Biochemist: Which surface of the target, a HEPN domain-containing protein from Gammaproteobacteria, does this 90-residue minibinder cover?

The target is: MSNASQASVTNQKLDAARRFLQQSQQCEEAWLLAGLEGASLFHLRSALNGLLQEVKTAYSLKSELDILKLQHAAKEEGVVVPTLSELSDLALQPHSWLNQLEQAFLAQLECHYTSFSSMSSDNIIGKGSDAGASVGLYLSKLVELVLRFREESSEY

The starting binder is: SKVAKKLEKHLVEMQDVASLAPFGDNAKQRKMILKLIKKGEKKSDKFIKKMKKEAKSKEDKKLVKKVEKRAEKAFKDGKKELKRLKKESQ

Modelled complex:
């Protein structure tokens, strides 16, 4: 059994997301820009699961890897997990950055044909800067959660 | 050995803390990361002192010093990256 740190795996996913986002900010070709933003988003969504694995392991929770199910398991054990409580609150807020991240990820997977008529003409096909700025926000928010979790769960 | 396994696990944990340095994109995140690095340094100092007492074989004692040096390098590199990012943001 490898006890390779789950934190290492989460870090790798966050770093991949950061690097792909950085590359996208230097890219002028629309096809490549969309691909880099998608790769960043994929790794970021994977890093969220990495954080959930860290929480699950740290508190020995026996549940599927799902925010609300993990929160339910924690409540049944009488354990307060601040990170999980915050994630649960975010998951229940339709317009939270967490739900926006999830919707952006699902849009990539579902291959949505999106009408750009709901956007101004300044949002021409091939302009991925708005999507990149959103991914940057999600990255920043998830990193903050990871940092707080590791500070709070560190053994003293 | 039992000491060797503890040392390997410890080193990975310290490297994981230091590897967060590239995420210091703003002052708030740099401050949070530095706080974790400083906590990691204190934890590492206590752990290394304990391992120096528990290490009996020449091989284990040599490993303790190697892990001590590698953990110190990881923290130093992390702090260096935070300084670089702060300068880049100015």
């Amino acid at each position: 059994m490898s006890n390779a740190s789950q934190a290492s795996v989460t870090n790798q996913k966050l770093d991949a997301a950061r690097r792909f986002l950085q590359q996208s900010q230097q890219c002028e070709e629309a096809w490549l820009l969309a691909g880099l933003e998608g790769a960043s988003l994929f790794h970021l969504r994977s890093a969220l699961n990495g954080l959930l694995q860290e929480v699950k392991t740290a508190y020995s929770l026996k549940s599927e890897l799902d925010i609300l199910k993990l929160q339910h398991a924690a409540k049944e054990e009488g354990v307060v997990v601040p990170t999980l409580s915050e994630l649960s609150d975010l998951a229940l807020q339709p317009h939270s950055w967490l739900n926006q991240l999830e919707q952006a990820f699902l849009a990539q997977l579902e291959c949505h044909y999106t009408s750009f008529s709901s956007m101004s003409s300044d949002n021409i096909i091939g302009k991925g800067s708005d999507a990149g700025a959103s991914v940057g926000l999600y990255l920043s928010k998830l990193v903050e959660l990871v940092l707080r979790f590791r500070e709070e769960s560190s053994e003293y | 050995s039992k000491v060797a396994k503890k040392l390997e696990k410890h080193l990975v944990e310290m490297q994981d803390v230091a590897s967060l340095a590239p995420f210091g994109d703003n002052a708030k995140q740099r401050k949070m990361i530095l706080k974790l690095i400083k906590k990691g340094e204190k934890k590492s100092d206590k752990f290394i002192k304990k391992m120096k007492k528990e290490a009996k074989s020449k091989e284990d004692k040599k490993l303790v010093k190697k892990v001590e040096k590698r953990a110190e390098k990881a923290f130093k590199d992390g702090k260096k990256e935070l300084k670089r990012l702060k300068k880049e943001s100015q």

Structural biologist: A largely helical patch, where the target's Leu14, Val143 and Leu147 lie among polar and charged residues. Binder helices 1 and 2 cover it. Every structure and every shift in binding we discuss is computed, and none has been checked by experiment.

Biochemist: Each design builds on the best so far, our baseline. What does F23L+L36R do?

Structural biologist: Binder Phe23, on helix 1, rests against target Leu14, Asp15, Arg18 and Val143; Leu36, on helix 2, meets target Leu147 and Glu151. The pair is predicted to impair binding. Leu23 keeps only Leu14 and Asp15. Arg36 forms a salt bridge with Glu151 but lies against target Arg150, where unbalanced positive charge may be costly.

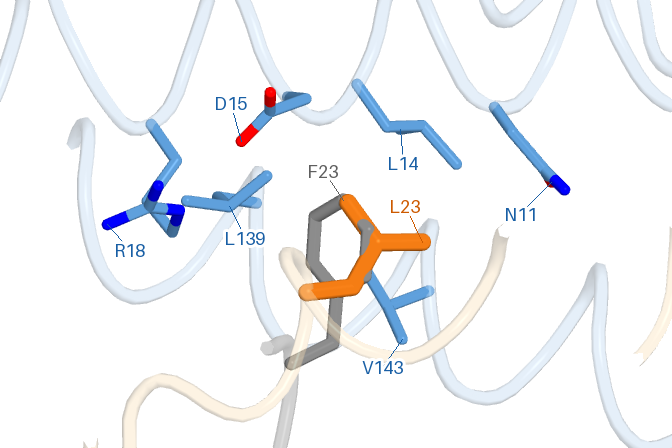
F23L, with the old side chain gray, the new one orange, and target residues including Leu14, Asp15 and Val143 blue. In every panel, a dashed line is a polar contact in that particular model; some don't hold up in repeat predictions, and the text doesn't count them.

Biochemist: And F23L+R70K, where binder Arg70 on helix 3 has no lasting target contact?

Structural biologist: This is predicted to improve binding and becomes the baseline. Leu23 touches target Leu14, Arg18 and Val143, while Lys70 stays off the interface. Leucine seems sufficient for this hydrophobic patch, but the contacts don't explain the gain, and neither change can be credited alone.

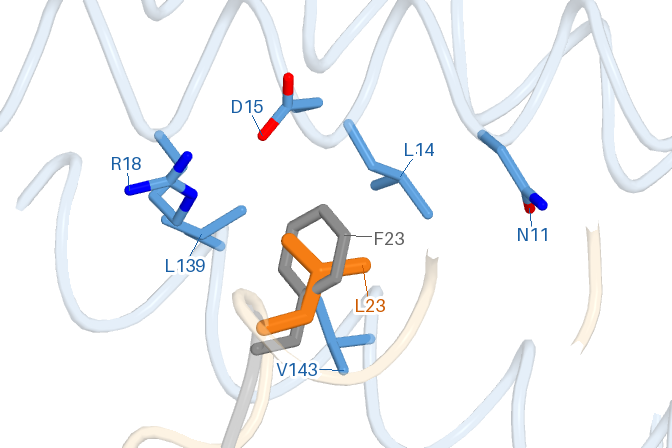
F23L beside target Leu14, Arg18 and Val143.

Biochemist: What about P22E+Q29M?

Structural biologist: Binder Pro22, on helix 1, grazes target Asp15 and Arg18. Gln29, on helix 2, hydrogen-bonds to target Ser140 and lies against Val143 and Glu144. The design is predicted to be severely damaging, with no reliable bound arrangement. Glutamate might repel Asp15, though methionine could also contribute.

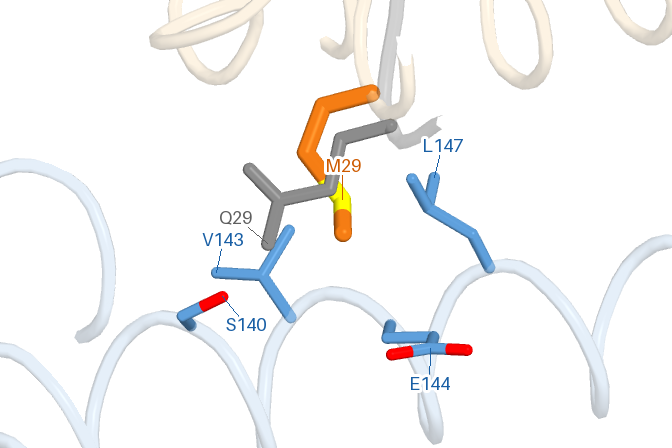
Q29M beside target Ser140, Val143 and Glu144.

Biochemist: L23G+I33M alters binder Leu23 on its hydrophobic patch and Ile33, which touches target Leu147 from helix 2. What happens?

Structural biologist: It is predicted to impair binding greatly. Met33 keeps the Leu147 contact, but Gly23 only skims the target. Glycine probably leaves the patch uncovered and may loosen the helix.

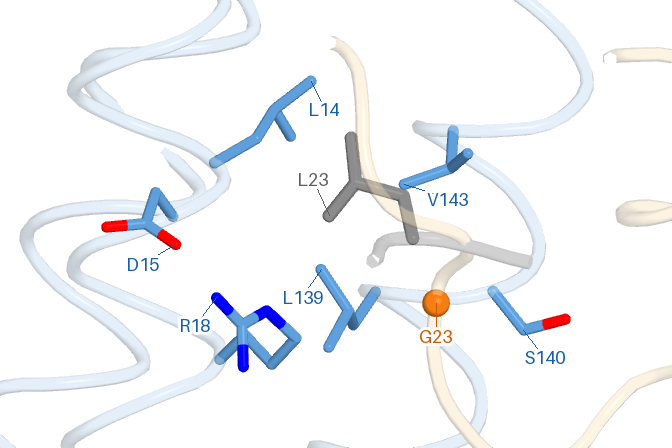
L23G with target Leu14, Arg18, Leu139 and Val143.

Biochemist: How does V12L+L20S fare?

Structural biologist: On binder helix 1, Val12 touches target Asn3 and Leu20 covers target Leu147. Replacing both is predicted to be very damaging. Leu12 has no stable contact, Ser20 hardly reaches the target, and the binder shifts, losing Asp16's hydrogen bonds to target Ser8 and Asn11. Serine may be too small to cover Leu147.

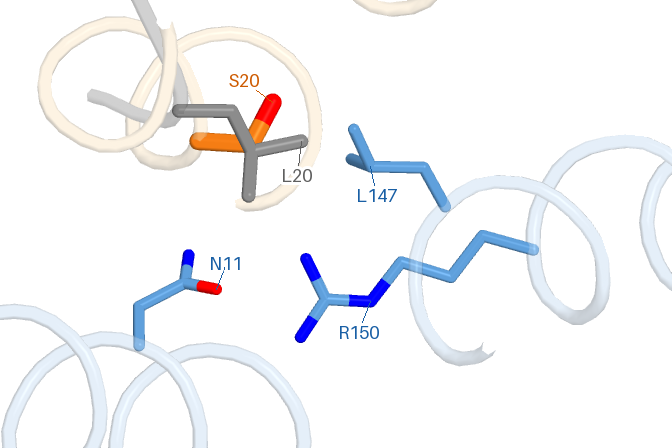
L20S with target Asn11, Leu147 and Arg150.

Biochemist: And E8A+Q29L?

Structural biologist: Binder Glu8, on helix 1, just brushes target Asn3, while Gln29 bonds to target Ser140. Together the changes are predicted to impair binding sharply. No dependable complex emerges, so there are no contacts to explain why.

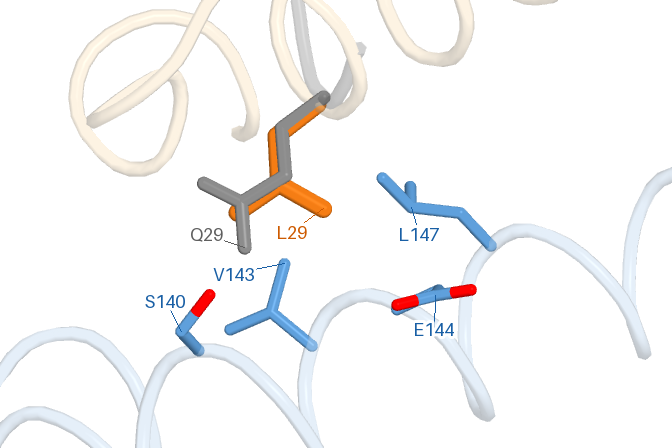
Q29L near target Ser140, Val143 and Glu144.

Biochemist: What about Q29L alone, replacing that same hydrogen-bonding glutamine?

Structural biologist: That is predicted to be advantageous, and it joins the baseline. Leu29 gives up the bonds to target Ser140 but stays against Val143 and Glu144, suggesting that nonpolar packing suits this spot. It also implicates E8A in the previous result, at least in that combination.

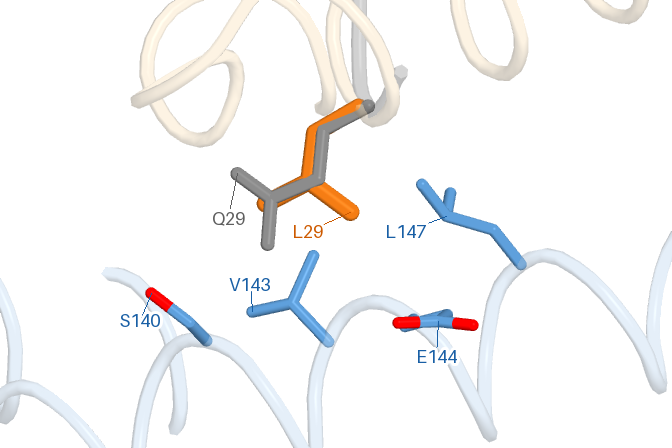
Q29L with target Ser140, Val143, Glu144 and Leu147.

Biochemist: P22Q+L29W replaces that leucine and the binder proline skirting target Asp15 and Arg18. What follows?

Structural biologist: The pair is predicted to be highly damaging. Yet Gln22's backbone bonds to target Arg18, and Trp29 spreads over target Leu139, Ser140, Val143, Glu144 and Leu147. Binder Leu23 loses Val143, so the large ring may crowd its neighbor. Broader contact need not mean a better fit.

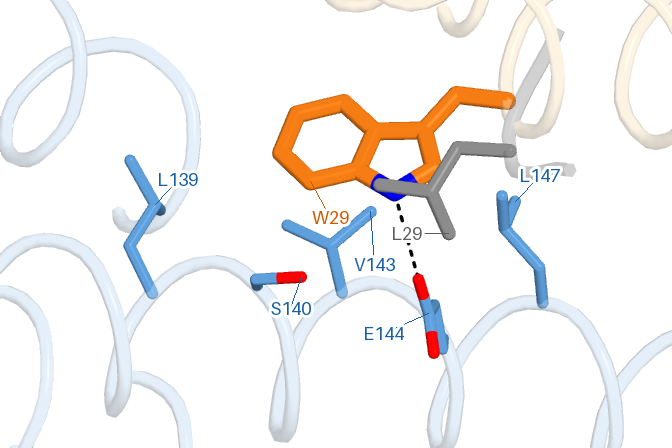
L29W among target Leu139, Val143, Glu144 and Leu147.

Biochemist: Binder Leu20 now rests against target Asn11 and Leu147. What does L20E do?

Structural biologist: It is predicted to impair binding severely, and the binder cannot be placed with confidence. Putting a charge beside hydrophobic Leu147 plausibly costs more than this design can repay.

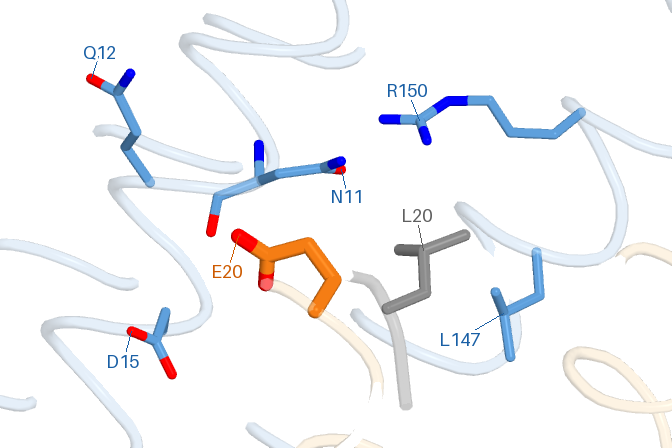
L20E overlaid on the earlier design's pose, near target Asn11, Leu147 and Arg150.

Biochemist: And L20E+L36R, which also replaces the binder leucine touching target Leu147, Arg150 and Glu151?

Structural biologist: The combination is predicted to improve binding, and both changes enter the baseline. Glu20 forms a salt bridge with target Arg150, Arg36 forms one with target Glu151, and both still lie against Leu147. Each appeared in a losing design without the other. They probably balance each other's charge across the target's Arg150 and Glu151, while their carbon stems cover the leucine.

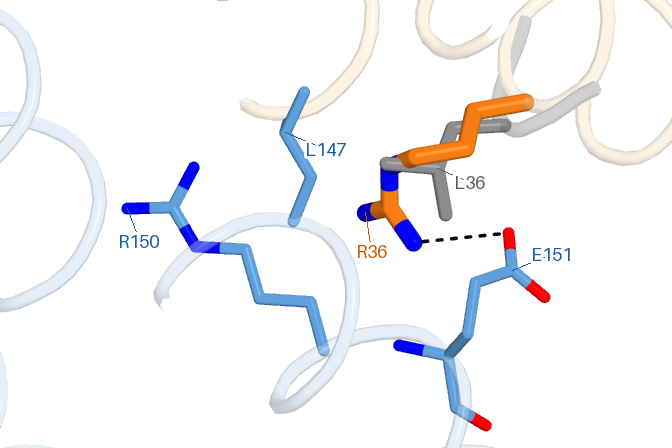
L36R with target Leu147, Arg150 and Glu151.

Biochemist: What comes of D16T+R36K?

Structural biologist: Binder Asp16, on helix 1, bonds to target Ser5 and Asn11 and touches Ala7; Arg36 holds that bridge to target Glu151. The changes are predicted to be strongly damaging. Thr16 trades Ser5 for the backbone of target Ala4, and Lys36 makes only glancing contact. Positive charge alone may not replace arginine's reach and branched tip.

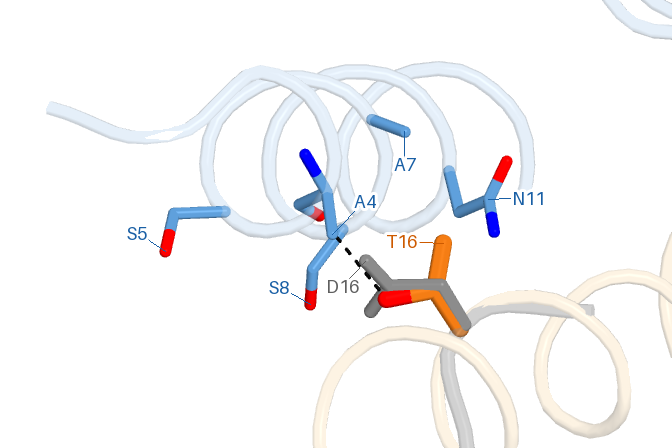
D16T with target Ala4, Ser5, Ala7 and Asn11.

Biochemist: S19G+R36N changes the same arginine and binder Ser19, which hydrogen-bonds to target Asn11 from helix 1. The result?

Structural biologist: Binding is predicted to be greatly impaired. Both the hydrogen bond and the salt bridge disappear. Glycine has no hydroxyl, and asparagine is probably too short to reach target Glu151.

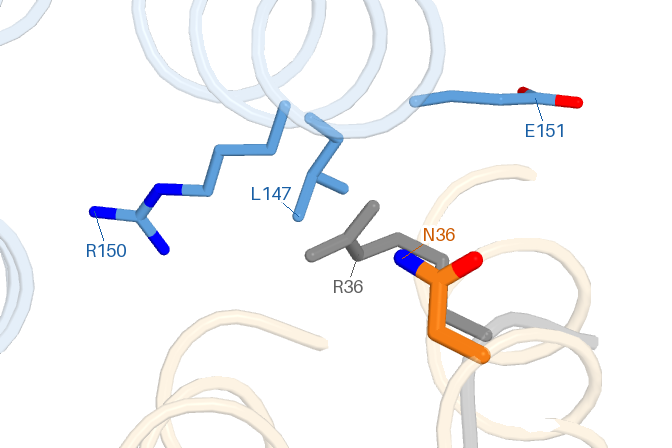
R36N near target Leu147, Arg150 and Glu151.

Biochemist: How about E8N+E20Q?

Structural biologist: Binder Glu8 now has no persistent contact, while Glu20 pairs with target Arg150. This design is predicted to be damaging. Asn8 remains unengaged, and Gln20 keeps target Leu147 but offers Arg150 only a hydrogen bond. Binder Arg36 also loses Leu147, consistent with the negative charge helping to organize this cluster.

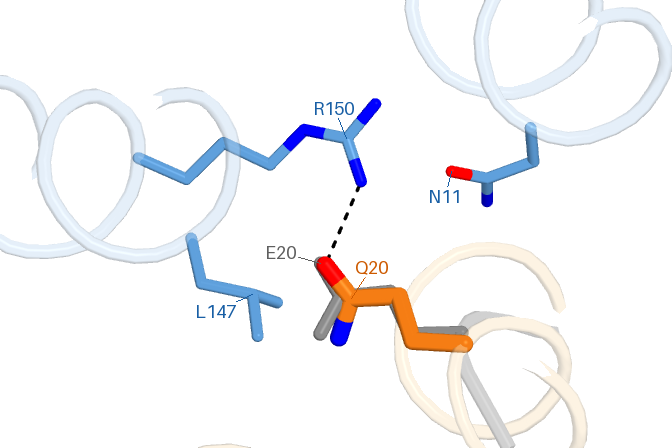
E20Q with target Asn11, Leu147 and Arg150.

Biochemist: And S19A+L29F, with binder Ser19 bonded to target Asn11 and Leu29 against target Val143 and Glu144?

Structural biologist: It is predicted to impair binding. Ala19 loses the hydrogen bond. Phe29 adds target Ser140 and Leu147, but binder Leu23, Met32 and Arg36 each lose a contact. The missing hydroxyl, the ring's bulk or both could be responsible.

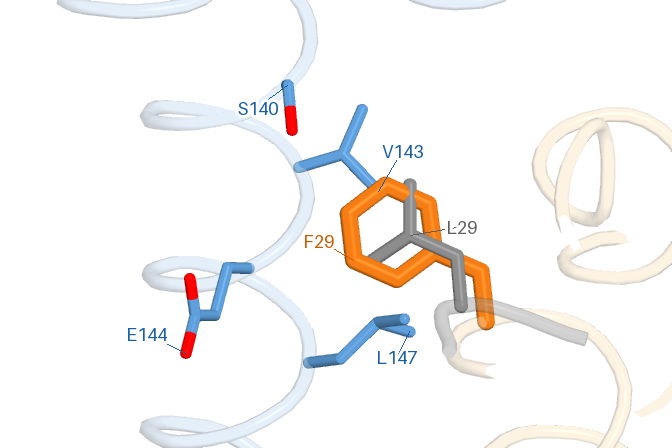
L29F among target Ser140, Val143, Glu144 and Leu147.

Biochemist: What does N26Q+R36S do?

Structural biologist: Binder Asn26, in a loop, bonds to target Ser140, and Arg36 bridges to target Glu151. Exchanging them is predicted to be very damaging. Gln26 keeps its bond, but Ser36 loses hold of the target. Glu151 pairs with binder Lys35 instead of Lys39, which apparently cannot make up for the arginine.

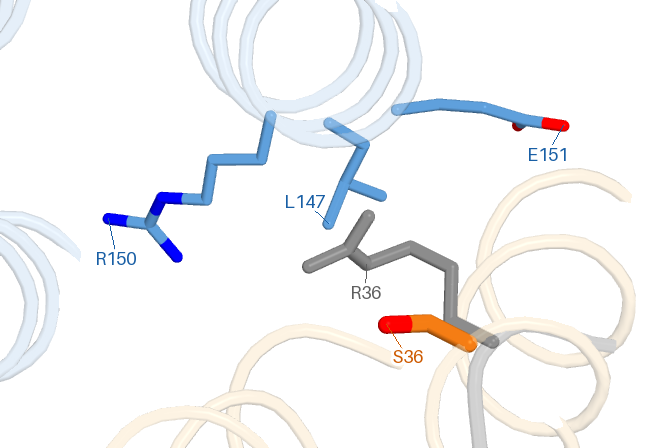
R36S near target Leu147, Arg150 and Glu151.

Biochemist: What about P22G+L29I?

Structural biologist: Binder Pro22 now bonds through its backbone to target Arg18, and Leu29 meets target Val143 and Glu144. The pair is predicted to impair binding substantially. The new residues keep those contacts, though binder Asp16 loses its backbone bond to target Asn11. Contacts explain little here; glycine's flexibility or isoleucine's branching near the backbone might matter.

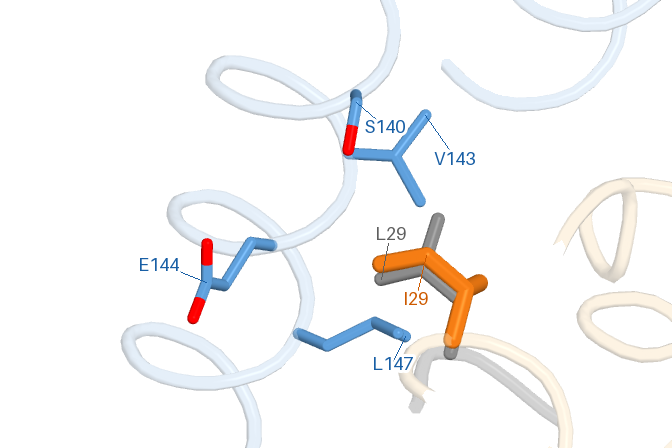
L29I beside target Val143 and Glu144.

Biochemist: And E20W+L23P?

Structural biologist: Binder Glu20 engages target Leu147 and Arg150, while Leu23 covers target Leu14, Asp15 and Val143. The design is predicted to be severely damaging, and no trustworthy placement emerges. Tryptophan cannot form the salt bridge, and proline may distort helix 1.

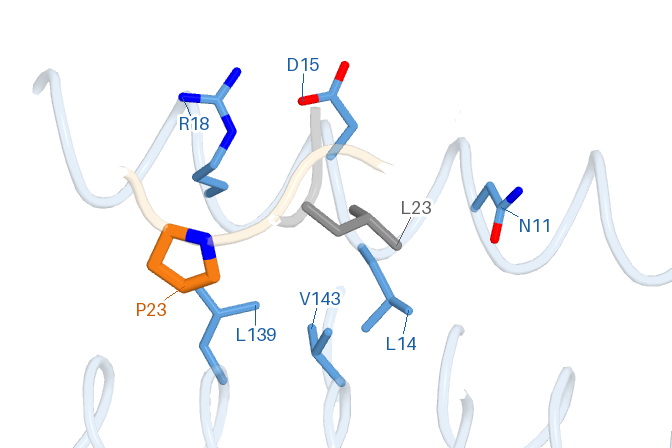
L23P overlaid on the earlier design's pose, near target Leu14, Asp15 and Val143.

Biochemist: Which design comes out best overall?

Structural biologist: The one carrying L20E+F23L+Q29L+L36R+R70K, which is predicted to improve binding greatly over the start and has a confidently modelled interface.

Its sequence is: SKVAKKLEKHLVEMQDVASEAPLGDNAKLRKMILKRIKKGEKKSDKFIKKMKKEAKSKEDKKLVKKVEKKAEKAFKDGKKELKRLKKESQ

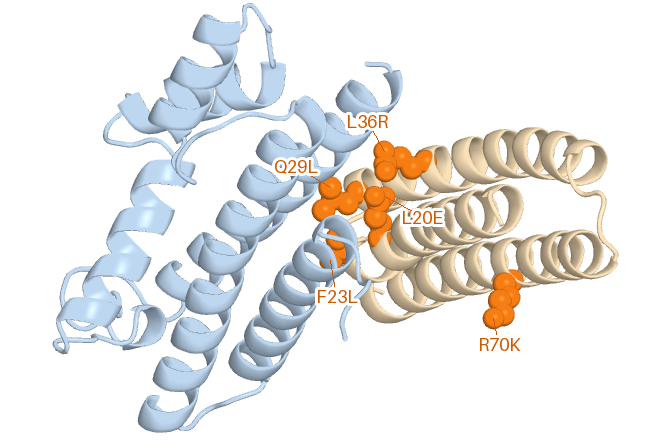
The whole final complex, with the target pale blue, the binder pale orange, and side chains that differ from the start as orange spheres.

Biochemist: So what does this target want from a binder?

Structural biologist: The predictions favor moderately sized hydrophobic side chains bordered by matched charges. Binder Leu23 and Leu29 cover the target's Leu14 and Val143 patch, while Met32 and Ile33 cover target Leu147. Binder Glu20 and Arg36 are favored together, facing target Arg150 and Glu151. Around them, binder Asp16, Ser19 and Asn26 supply hydrogen bonds, and Lys28 and Lys39 pair with target Glu144 and Glu151.

Though mostly based on paired changes, the predictions argue against installing half of the Glu20 and Arg36 pair, shortening Arg36, removing Ser19's hydroxyl, replacing Pro22, or putting aromatic bulk at binder position 29 or glycine or proline at 23.